User: How can an antibody grip a site where charged side chains surround a small hydrophobic patch on a helix? The target is a carboxymuconolactone decarboxylase family protein from Sphingomonadaceae.

Target: MSEEMRRATGRQTFEEILGLPAGDPATPLMVAAQDFVFAEVWNRPGLDRRSRRWITLASVAAAGSPTAIHAYALAGLASGDLTMPELREFTLQFAIFQGFPKAVEVERILDEIARAQEDQLL

Starting Fv: VH: EVQLVESGGGLVQPGGSLRLSCAASGFRLYDYIIHWVRQAPGKGLEWVASINAKYRVAYYADSVKGRFTISADTSKNTAYLQMNSLRAEDTAVYYCARKGDDDNGDKGLAYWGQGTLVTVSS VL: DIQMTQSPSSLSASVGDRVTITCRASQSVFDYLAWYQQKPGKAPKLLIYSADTLESGVPSRFSGSRSGTDFTLTISSLQPEDFATYYCQQNESTRPTFGQGTKVEIK

Predicted complex (target, then binder):
């Protein structure tokens, strides 16, 4: 795969996974994210996209990153890969091994997403 | 009863524009991803674009990206496909479609409209 | 994009015959594959989803199976209403793609 094809694949995959426009990467970290994480890892055949979303969500929730939790939960919903009922079950499962304080933060973020959608409907 | 009805097809010159409509009834368009699928005369099915109106995320086939724009008006329960810079190869019957209901959201496209013909010819 | 290669492109069979149509994905799509039937002038009709799950209202003579990236639609005993074109579709990606179609004609 040429560098140009890898970059283009990475941008497409980023947009598919996150539901956000991909930019040109400005830093070595962003180059690695686009050209390796999105161009290759997310497209590897050994694990389906839905499973990769659950692993990613559990990882960013365990890290305690509200921004990443919000981004990946919203992306899962927006792509149609995940549902809100499933995310509620995820939160319960997550609490078993990561504790209620972190799980309550996940639930708060899910509630924010749900309220934002209800407000748009009204 | 779930229904989808396409409209807006017709004859247009190369380079011209058309806007297709997909009117939904029996369900809230807000709650489902709407897909556009086309079929050139005597040819197979080709996915064109998809939209999640709730989360405002759209996906496009490479063959139409940059020329077509999918959108939705949830107040009219209608999705739209704006087709610009039309080419002869865009000549097709255009269907809108929606997934069937299941617990996991893994069902195929269970609901289809009857299609609207777009002819791009000099 | 994930390419779906269907075979054969067409076939002729008699009522009562067992008919098999295959679809190969260019990469793994797991079980995220659907089969559709389309009759002339009509929209496609969903037959099978998740590779082997029959859609409600579809006759039990239709079945699907998977072996790796190879998928099979089988009609165990062809009926007059089954002559149509059949399509597979992967929906592992947000860019779902269809096979080229297989036309089934009744002798």
């Amino acid at each position: 795969m040429s560098e140009e094809m890898r970059r283009a694949t990475g941008r497409q995959t980023f947009e598919e996974i996150l539901g956000l426009p991909a930019g040109d990467p400005a830093t070595p970290l962003m180059v690695a994210a686009q050209d390796f994480v999105f161009a290759e890892v997310w497209n590897r055949p050994g694990l389906d996209r839905r499973s990769r979303r659950w692993i990613t969500l559990a990882s960013v929730a365990a890290a305690g990153s509200p921004t990443a939790i919000h981004a990946y939960a919203l992306a899962g919903l927006a792509s149609g890969d995940l549902t809100m009922p499933e995310l509620r079950e995820f939160t319960l499962q997550f609490a078993i091994f990561q504790g209620f304080p972190k799980a309550v933060e996940v639930e708060r973020i899910l509630d924010e997403i749900a309220r934002a959608q209800e407000d748009q409907l009204l | 009863e779930v229904q989808l009805v396409e409209s807006g097809g017709g004859l247009v010159q190369p380079g011209g524009s058309l806007r297709l409509s997909c009117a939904a009834s029996g369900f809230r368009l807000y709650d489902y991803i709407i897909h556009w699928v086309r079929q050139a005369p005597g040819k197979g099915l080709e996915w064109v674009a998809s939209i999640n109106a709730k989360y405002r995320v759209a996906y496009y086939a490479d063959s139409v990206k940059g020329r077509f724009t999918i959108s939705a008006d949830t107040s009219k329960n209608t999705a739209y496909l704006q087709m610009n810079s039309l080419r002869a190869e865009d000549t097709a019957v255009y269907y809108c479609a929606r997934k069937g209901d299941d617990d996991n959201g893994d069902k195929g496209l269970a609901y289809w409209g009857q299609g609207t013909l777009v002819t791009v010819s000099s | 994009d994930i390419q779906m290669t269907q075979s054969p492109s067409s076939l002729s069979a008699s009522v009562g015959d067992r008919v098999t149509i295959t679809c190969r994905a260019s990469q793994s799509v797991f079980d995220y594959l659907a089969w559709y039937q389309q009759k002339p002038g009509k929209a496609p009709k969903l037959l099978i989803y998740s590779a082997d799950t029959l859609e409600s209202g579809v006759p039990s003579r239709f079945s699907g199976s998977r072996s790796g990236t190879d998928f099979t639609l089988t009609i165990s005993s062809l009926q007059p209403e089954d002559f149509a074109t059949y399509y597979c579709q992967q929906n592992e990606s947000t860019r779902p793609t269809f096979g080229q179609g297989t036309k089934v004609e009744i002798k």

Model: It must cover the nonpolar surface while giving nearby polar groups partners. All structures and outcomes here are computed, not measured. Binder residues are marked VH or VL, numbered sequentially along each chain; unmarked residues are the target's. The parent is the best design so far.

User: What do VH Tyr55→Gln and VL Glu92→Asp do?

Model: VH Tyr55 rests against Leu74, Leu77, Ala78 and Gln117. VL Glu92 hydrogen-bonds with Arg49, despite lying near the like-charged Asp48. The mutant is a large predicted loss, with no reliable placement on the target. Glutamine may cover the hydrophobic patch poorly, or aspartate may fall short.

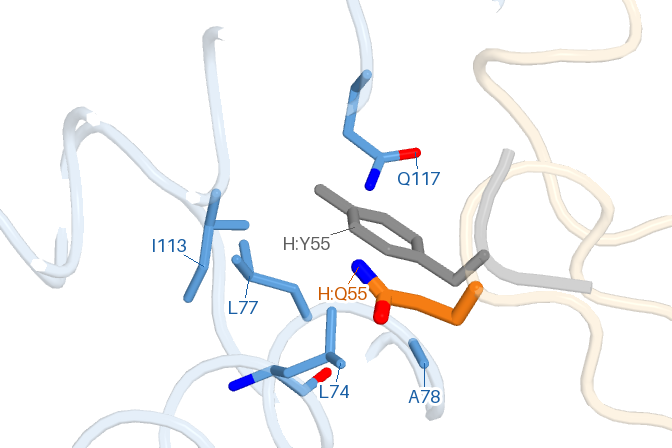
VH Tyr55→Gln on the parent's pose near Leu74, Leu77 and Ala78, with the old side chain gray, the new orange and the target blue. Each close-up shows one of several predicted models, with close polar atoms joined by dashes; only those that persist from model to model count as bonds in the text.

User: And VH Tyr30→Ile with VL Phe30→Ile?

Model: VH Tyr30 hydrogen-bonds to the Gln117 backbone and touches Leu121; VL Phe30 lies along Gly46, Leu47 and Asp48. A large predicted loss follows, and the binding mode is uncertain. Branched isoleucine probably replaces these flat rings badly.

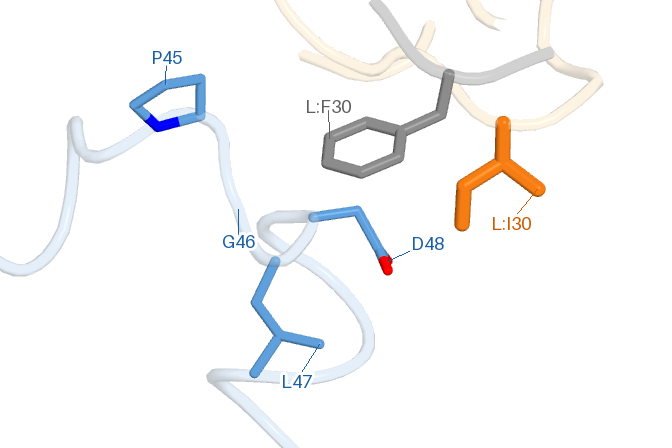
VL Phe30→Ile beside Gly46, Leu47 and Asp48.

User: What about VH Asn104→Tyr and VL Arg95→His?

Model: VH Asn104 only grazes Arg50 and Glu86, while VL Arg95 touches Gln12 and forms a salt bridge with Glu16. This is a predicted gain and becomes the parent. VH Tyr104 lies against Glu86, and VL His95 hydrogen-bonds to Glu16. New hydrogen bonds also join VH Tyr59 to the Glu16 backbone and the VH Asp103 backbone to Thr83, suggesting a closer overall fit.

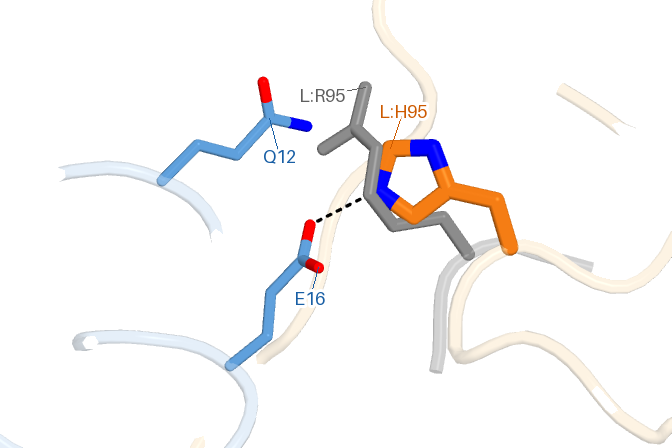
VL Arg95→His beside Gln12 and Glu16.

User: Suppose we add VH Arg28→Tyr, VH Asp103→Ser and VL His95→Thr?

Model: VH Arg28 brushes Leu121, VH Asp103 contacts Thr83 and Pro85, and VL His95 bonds to Glu16. The result is a predicted loss. VH Ser103 keeps the backbone bond but misses Pro85, and the other new residues make no lasting contact. VL Thr94 also releases Glu16 and Arg49, so a looser hold around Glu16 may be responsible.

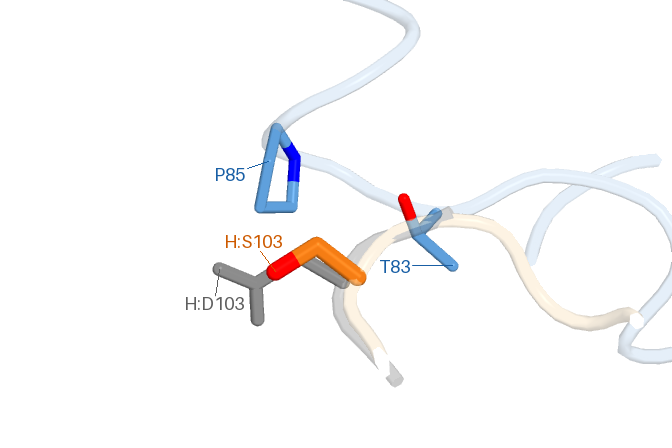
VH Asp103→Ser beside Thr83 and Pro85.

User: How do VH Tyr30→His and VL Tyr32→Phe fare?

Model: VH Tyr30 bonds to the Gln117 backbone; VL Tyr32 bonds to Asp48 and touches Arg50. They give a large predicted loss and no dependable structure for the complex. Both mutations keep a ring but remove a hydroxyl, so those hydrogen bonds may matter.

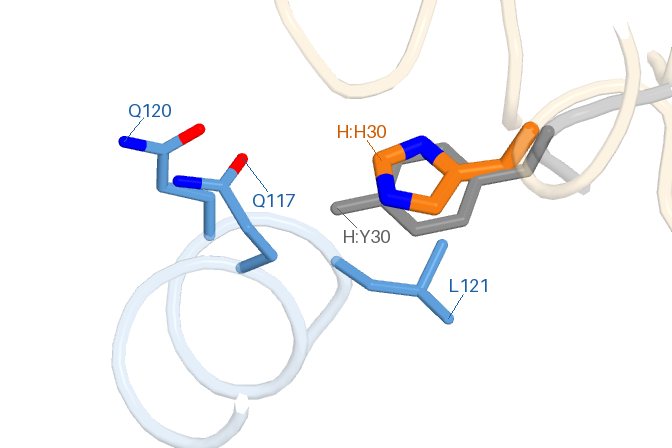
VH Tyr30→His near Gln117, Gln120 and Leu121.

User: And VH Ile33→Tyr, Asp103→Asn and Gly105→Asp?

Model: VH Ile33 skims Ala78 through Gly80, VH Asp103 meets Thr83 and Pro85, and VH Gly105 just reaches Glu86. The predicted loss is large, with the orientation unresolved. Tyrosine could crowd the interface, and the new aspartate could repel Glu86.

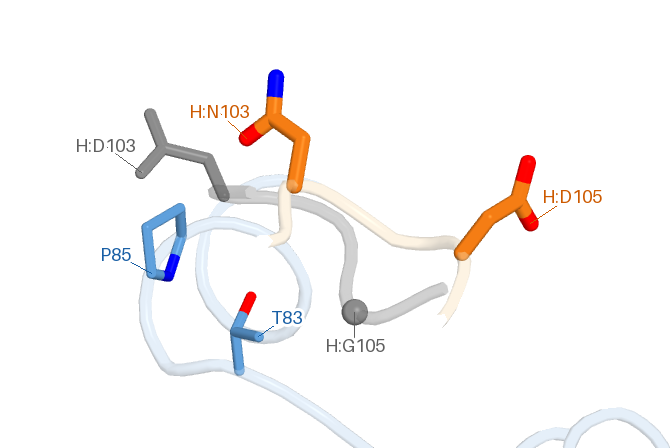
VH Asp103→Asn and Gly105→Asp on the parent's pose near Thr83 and Pro85.

User: What happens with VH Ile33→Leu, Asn52→Gly and Tyr55→Trp?

Model: VH Ile33 borders Ala78, VH Asn52 hydrogen-bonds to that residue's backbone, and VH Tyr55 covers the hydrophobic patch. Again the predicted loss is large and the placement unreliable. Glycine cannot make the side-chain bond, and tryptophan may be too bulky.

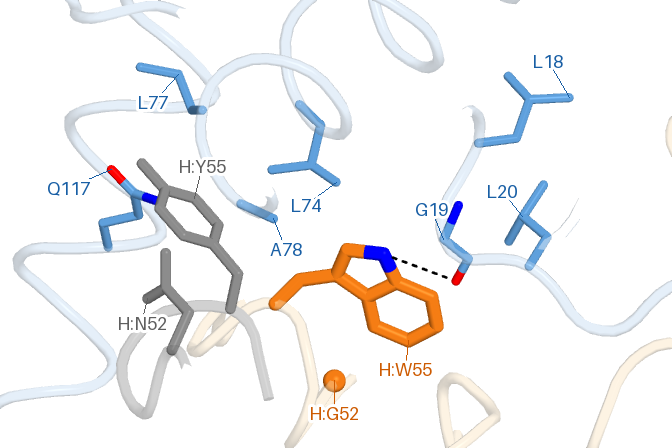
VH Tyr55→Trp and Asn52→Gly near Leu74, Leu77, Ala78 and Gln117.

User: What if VH Tyr55→Trp comes with VL Phe30→Tyr instead?

Model: The original rings cover the Leu74 patch and the Gly46 loop, respectively. Enlarging both brings a large predicted loss, without a trustworthy pose. Either site may be too snug for extra atoms.

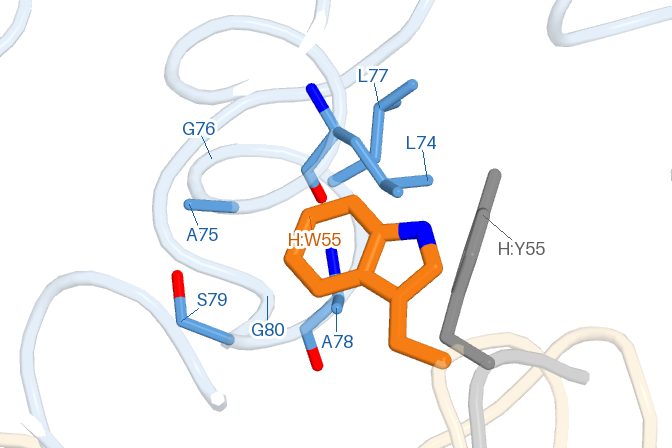
VH Tyr55→Trp on the parent's pose beside Leu74 through Gly80.

User: How about VH Arg28→Leu and VL Ser93→Pro?

Model: These residues lightly touch Leu121 and Arg49, respectively. The pair is a predicted loss. VH Leu28 has no stable contact, and VL Pro93 only grazes Arg49 and Ser79 through Asp81. The VL Glu92 backbone bond to Arg49 disappears, as does the VH Tyr59 bond to Glu16, perhaps because proline reshapes the VL loop.

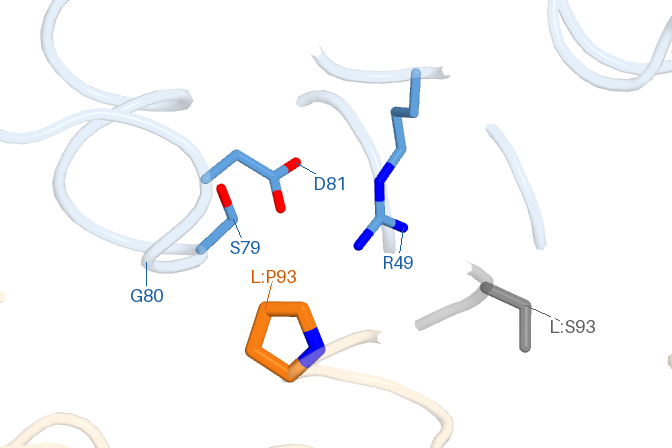
VL Ser93→Pro near Arg49, Ser79, Gly80 and Asp81, with the parent laid onto the mutant's pose.

User: And VH Arg56→Ser, Val57→Met and Asp102→Asn?

Model: VH Arg56 brushes Gln120, VH Val57 sits against Gly19 and Ala78, and VH Asp102 has no regular partner. A predicted gain makes this the parent. VH Met57 keeps valine's contacts and reaches Glu16, while VH Asn52 adds a bond to the Leu77 backbone. The other two new residues stay clear of the target, so methionine's length is a plausible but untested explanation.

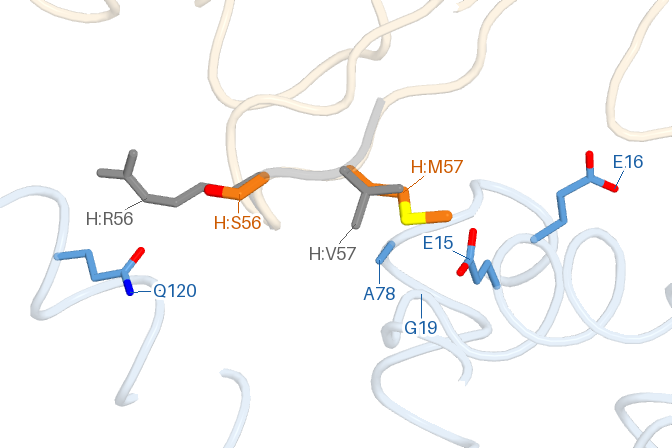
VH Val57→Met and Arg56→Ser with Glu16, Gly19, Ala78 and Gln120.

User: What do VL Asn91→Tyr and Thr94→Ile do?

Model: VL Asn91 scarcely meets Arg49, and VL Thr94 hydrogen-bonds to Glu16. The mutant shows a predicted gain, and both mutations carry forward. VL Tyr91 makes no persistent target contact, while VL Ile94 trades the hydrogen bond for packing against Glu16 and Arg49. Charged side chains have nonpolar stems, which isoleucine may cover well.

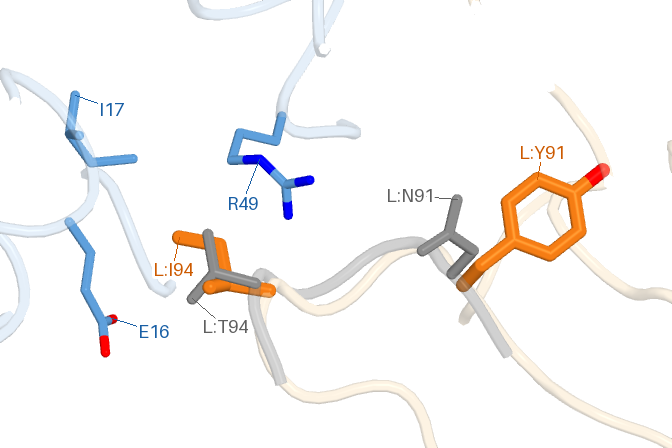
VL Thr94→Ile and Asn91→Tyr near Glu16, Ile17 and Arg49.

User: What about VH Asn52→Ser, VH Tyr55→Glu and VL Ile94→Lys?

Model: VH Asn52 bonds to Ala78, VH Tyr55 covers its patch and now also bonds to Gln117, and VL Ile94 spans Glu16 and Arg49. The outcome is a large predicted loss with no settled pose. Glutamate probably suits the leucines poorly, and lysine could repel Arg49.

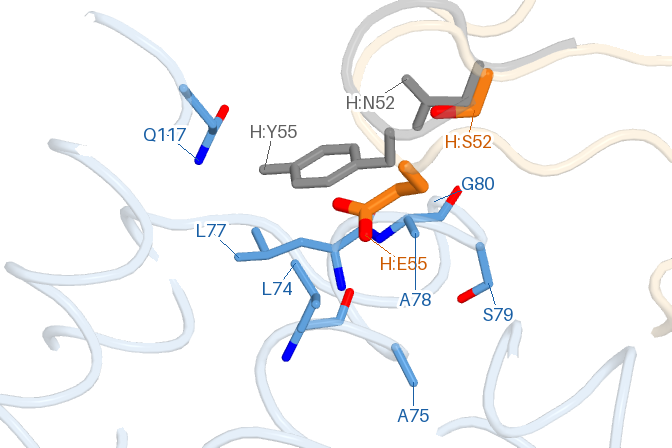
VH Tyr55→Glu and Asn52→Ser on the parent's pose near Leu74, Leu77 and Ala78.

User: And VL Glu92→Tyr with Ile94→His?

Model: Both original residues contact Arg49, VL Glu92 through hydrogen bonds and VL Ile94 through packing. Replacing them gives a large predicted loss and an uncertain complex. Relieving the like-charge pairing with Asp48 apparently cannot offset disturbing these contacts.

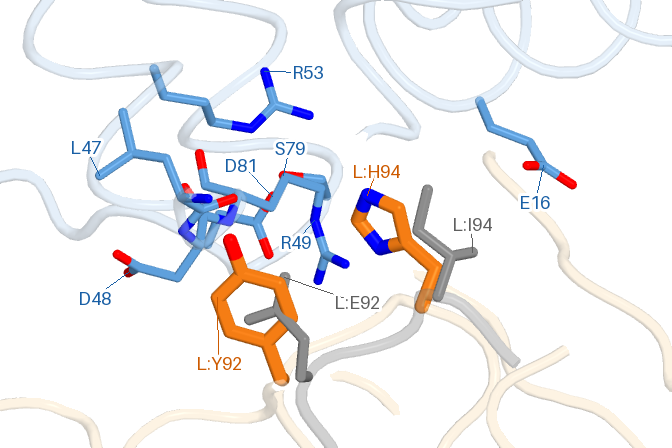
VL Glu92→Tyr and Ile94→His on the parent's pose near Glu16, Asp48 and Arg49.

User: How do VH Tyr55→Arg and VL Glu92→Gly fare?

Model: VH Tyr55 shields the leucines, and VL Glu92 holds Arg49. This too is a large predicted loss, lacking a credible pose. Arginine would put charge on a hydrophobic surface, and glycine removes the side chain that can bond to the Arg49 backbone.

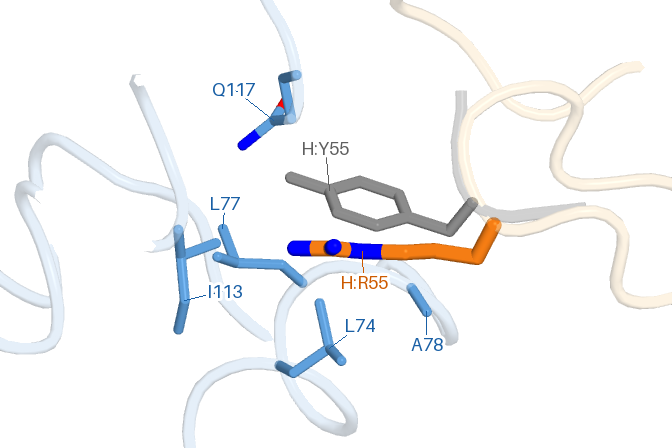
VH Tyr55→Arg on the parent's pose near Leu74, Leu77, Ala78 and Gln117.

User: What about VH Tyr30→Leu and Tyr104→Arg?

Model: VH Tyr30 meets Gln117 and Leu121; VH Tyr104 lies on Glu86, its backbone bonded to Arg50. Together the mutations are a predicted loss. VH Leu30 keeps Leu121 but drops the hydrogen bond. VH Arg104 ends up near Arg50 instead of pairing with Glu86, which likely adds repulsion.

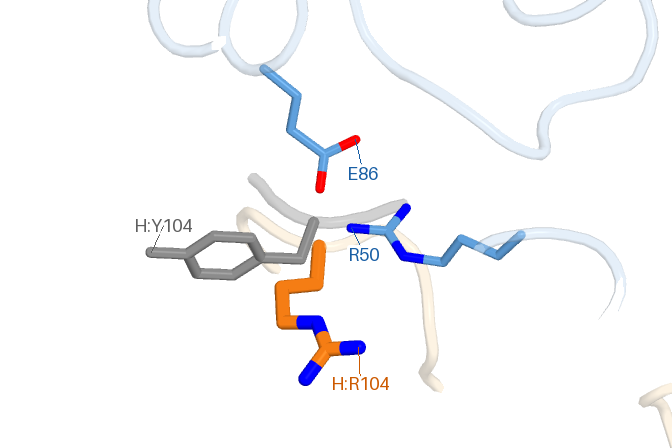
VH Tyr104→Arg beside Arg50 and Glu86.

User: And VL Phe30→Leu, Tyr32→Asn and His95→Arg?

Model: The two aromatic residues cover Asp48 and its neighbours, and VL His95 bonds to Glu16. A large predicted loss results. VL Leu30 retains only Asp48, VL Asn32 loses contact, and VH Tyr59 and Tyr104 give up interactions with Glu16 and Glu86. VL Arg95 restores the salt bridge, which seems too little to replace the rings.

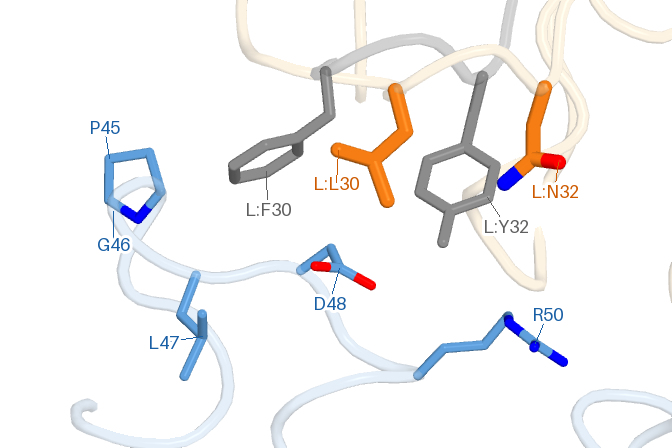
VL Phe30→Leu and Tyr32→Asn near Gly46, Leu47, Asp48 and Arg50.

User: What do VH Tyr55→Asp, VL Glu92→Arg and VL Ile94→Gly do?

Model: The first original residue covers the hydrophobic patch, and the other two flank Arg49. The predicted loss is large, and no placement is convincing. Arginine might attract Asp48 but repel Arg49, while aspartate and glycine give up nonpolar surface.

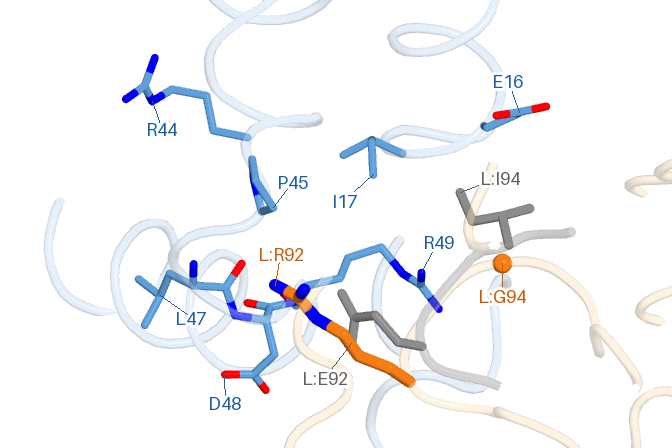
VL Glu92→Arg and Ile94→Gly on the parent's pose near Glu16, Asp48 and Arg49.

User: Which design is best overall?

Model: The one carrying VH Ser56, Met57, Asn102 and Tyr104 with VL Tyr91, Ile94 and His95. It is a large predicted gain over the start, with a confidently modelled interface.

Final Fv: VH: EVQLVESGGGLVQPGGSLRLSCAASGFRLYDYIIHWVRQAPGKGLEWVASINAKYSMAYYADSVKGRFTISADTSKNTAYLQMNSLRAEDTAVYYCARKGDNDYGDKGLAYWGQGTLVTVSS VL: DIQMTQSPSSLSASVGDRVTITCRASQSVFDYLAWYQQKPGKAPKLLIYSADTLESGVPSRFSGSRSGTDFTLTISSLQPEDFATYYCQQYESIHPTFGQGTKVEIK

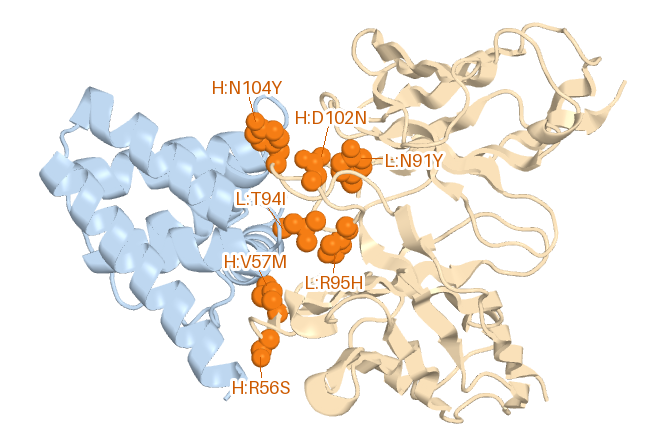
The final complex, with the target pale blue, the binder pale orange and the mutated side chains as orange spheres.

User: So what does this target want from a binder?

Model: The predictions favor VH Tyr55 over Leu74, Leu77 and Ala78, with VH Asn52 and Tyr30 bonding to the target's backbone. At the Gly46 to Arg50 stretch, they favor the rings of VL Phe30 and Tyr32, plus VL Glu92 despite nearby Asp48. Around Glu16 they favor nonpolar VH Met57 and VL Ile94 alongside hydrogen-bonding VH Tyr59 and VL His95, and at Glu86, the ring of VH Tyr104.

They disfavor charge or extra bulk on the hydrophobic patch, removing the contacting rings or their hydroxyls, positive charge beside Arg49 or Arg50, and proline at VL position 93. Every mutant combines mutations, so each single-position preference remains an inference.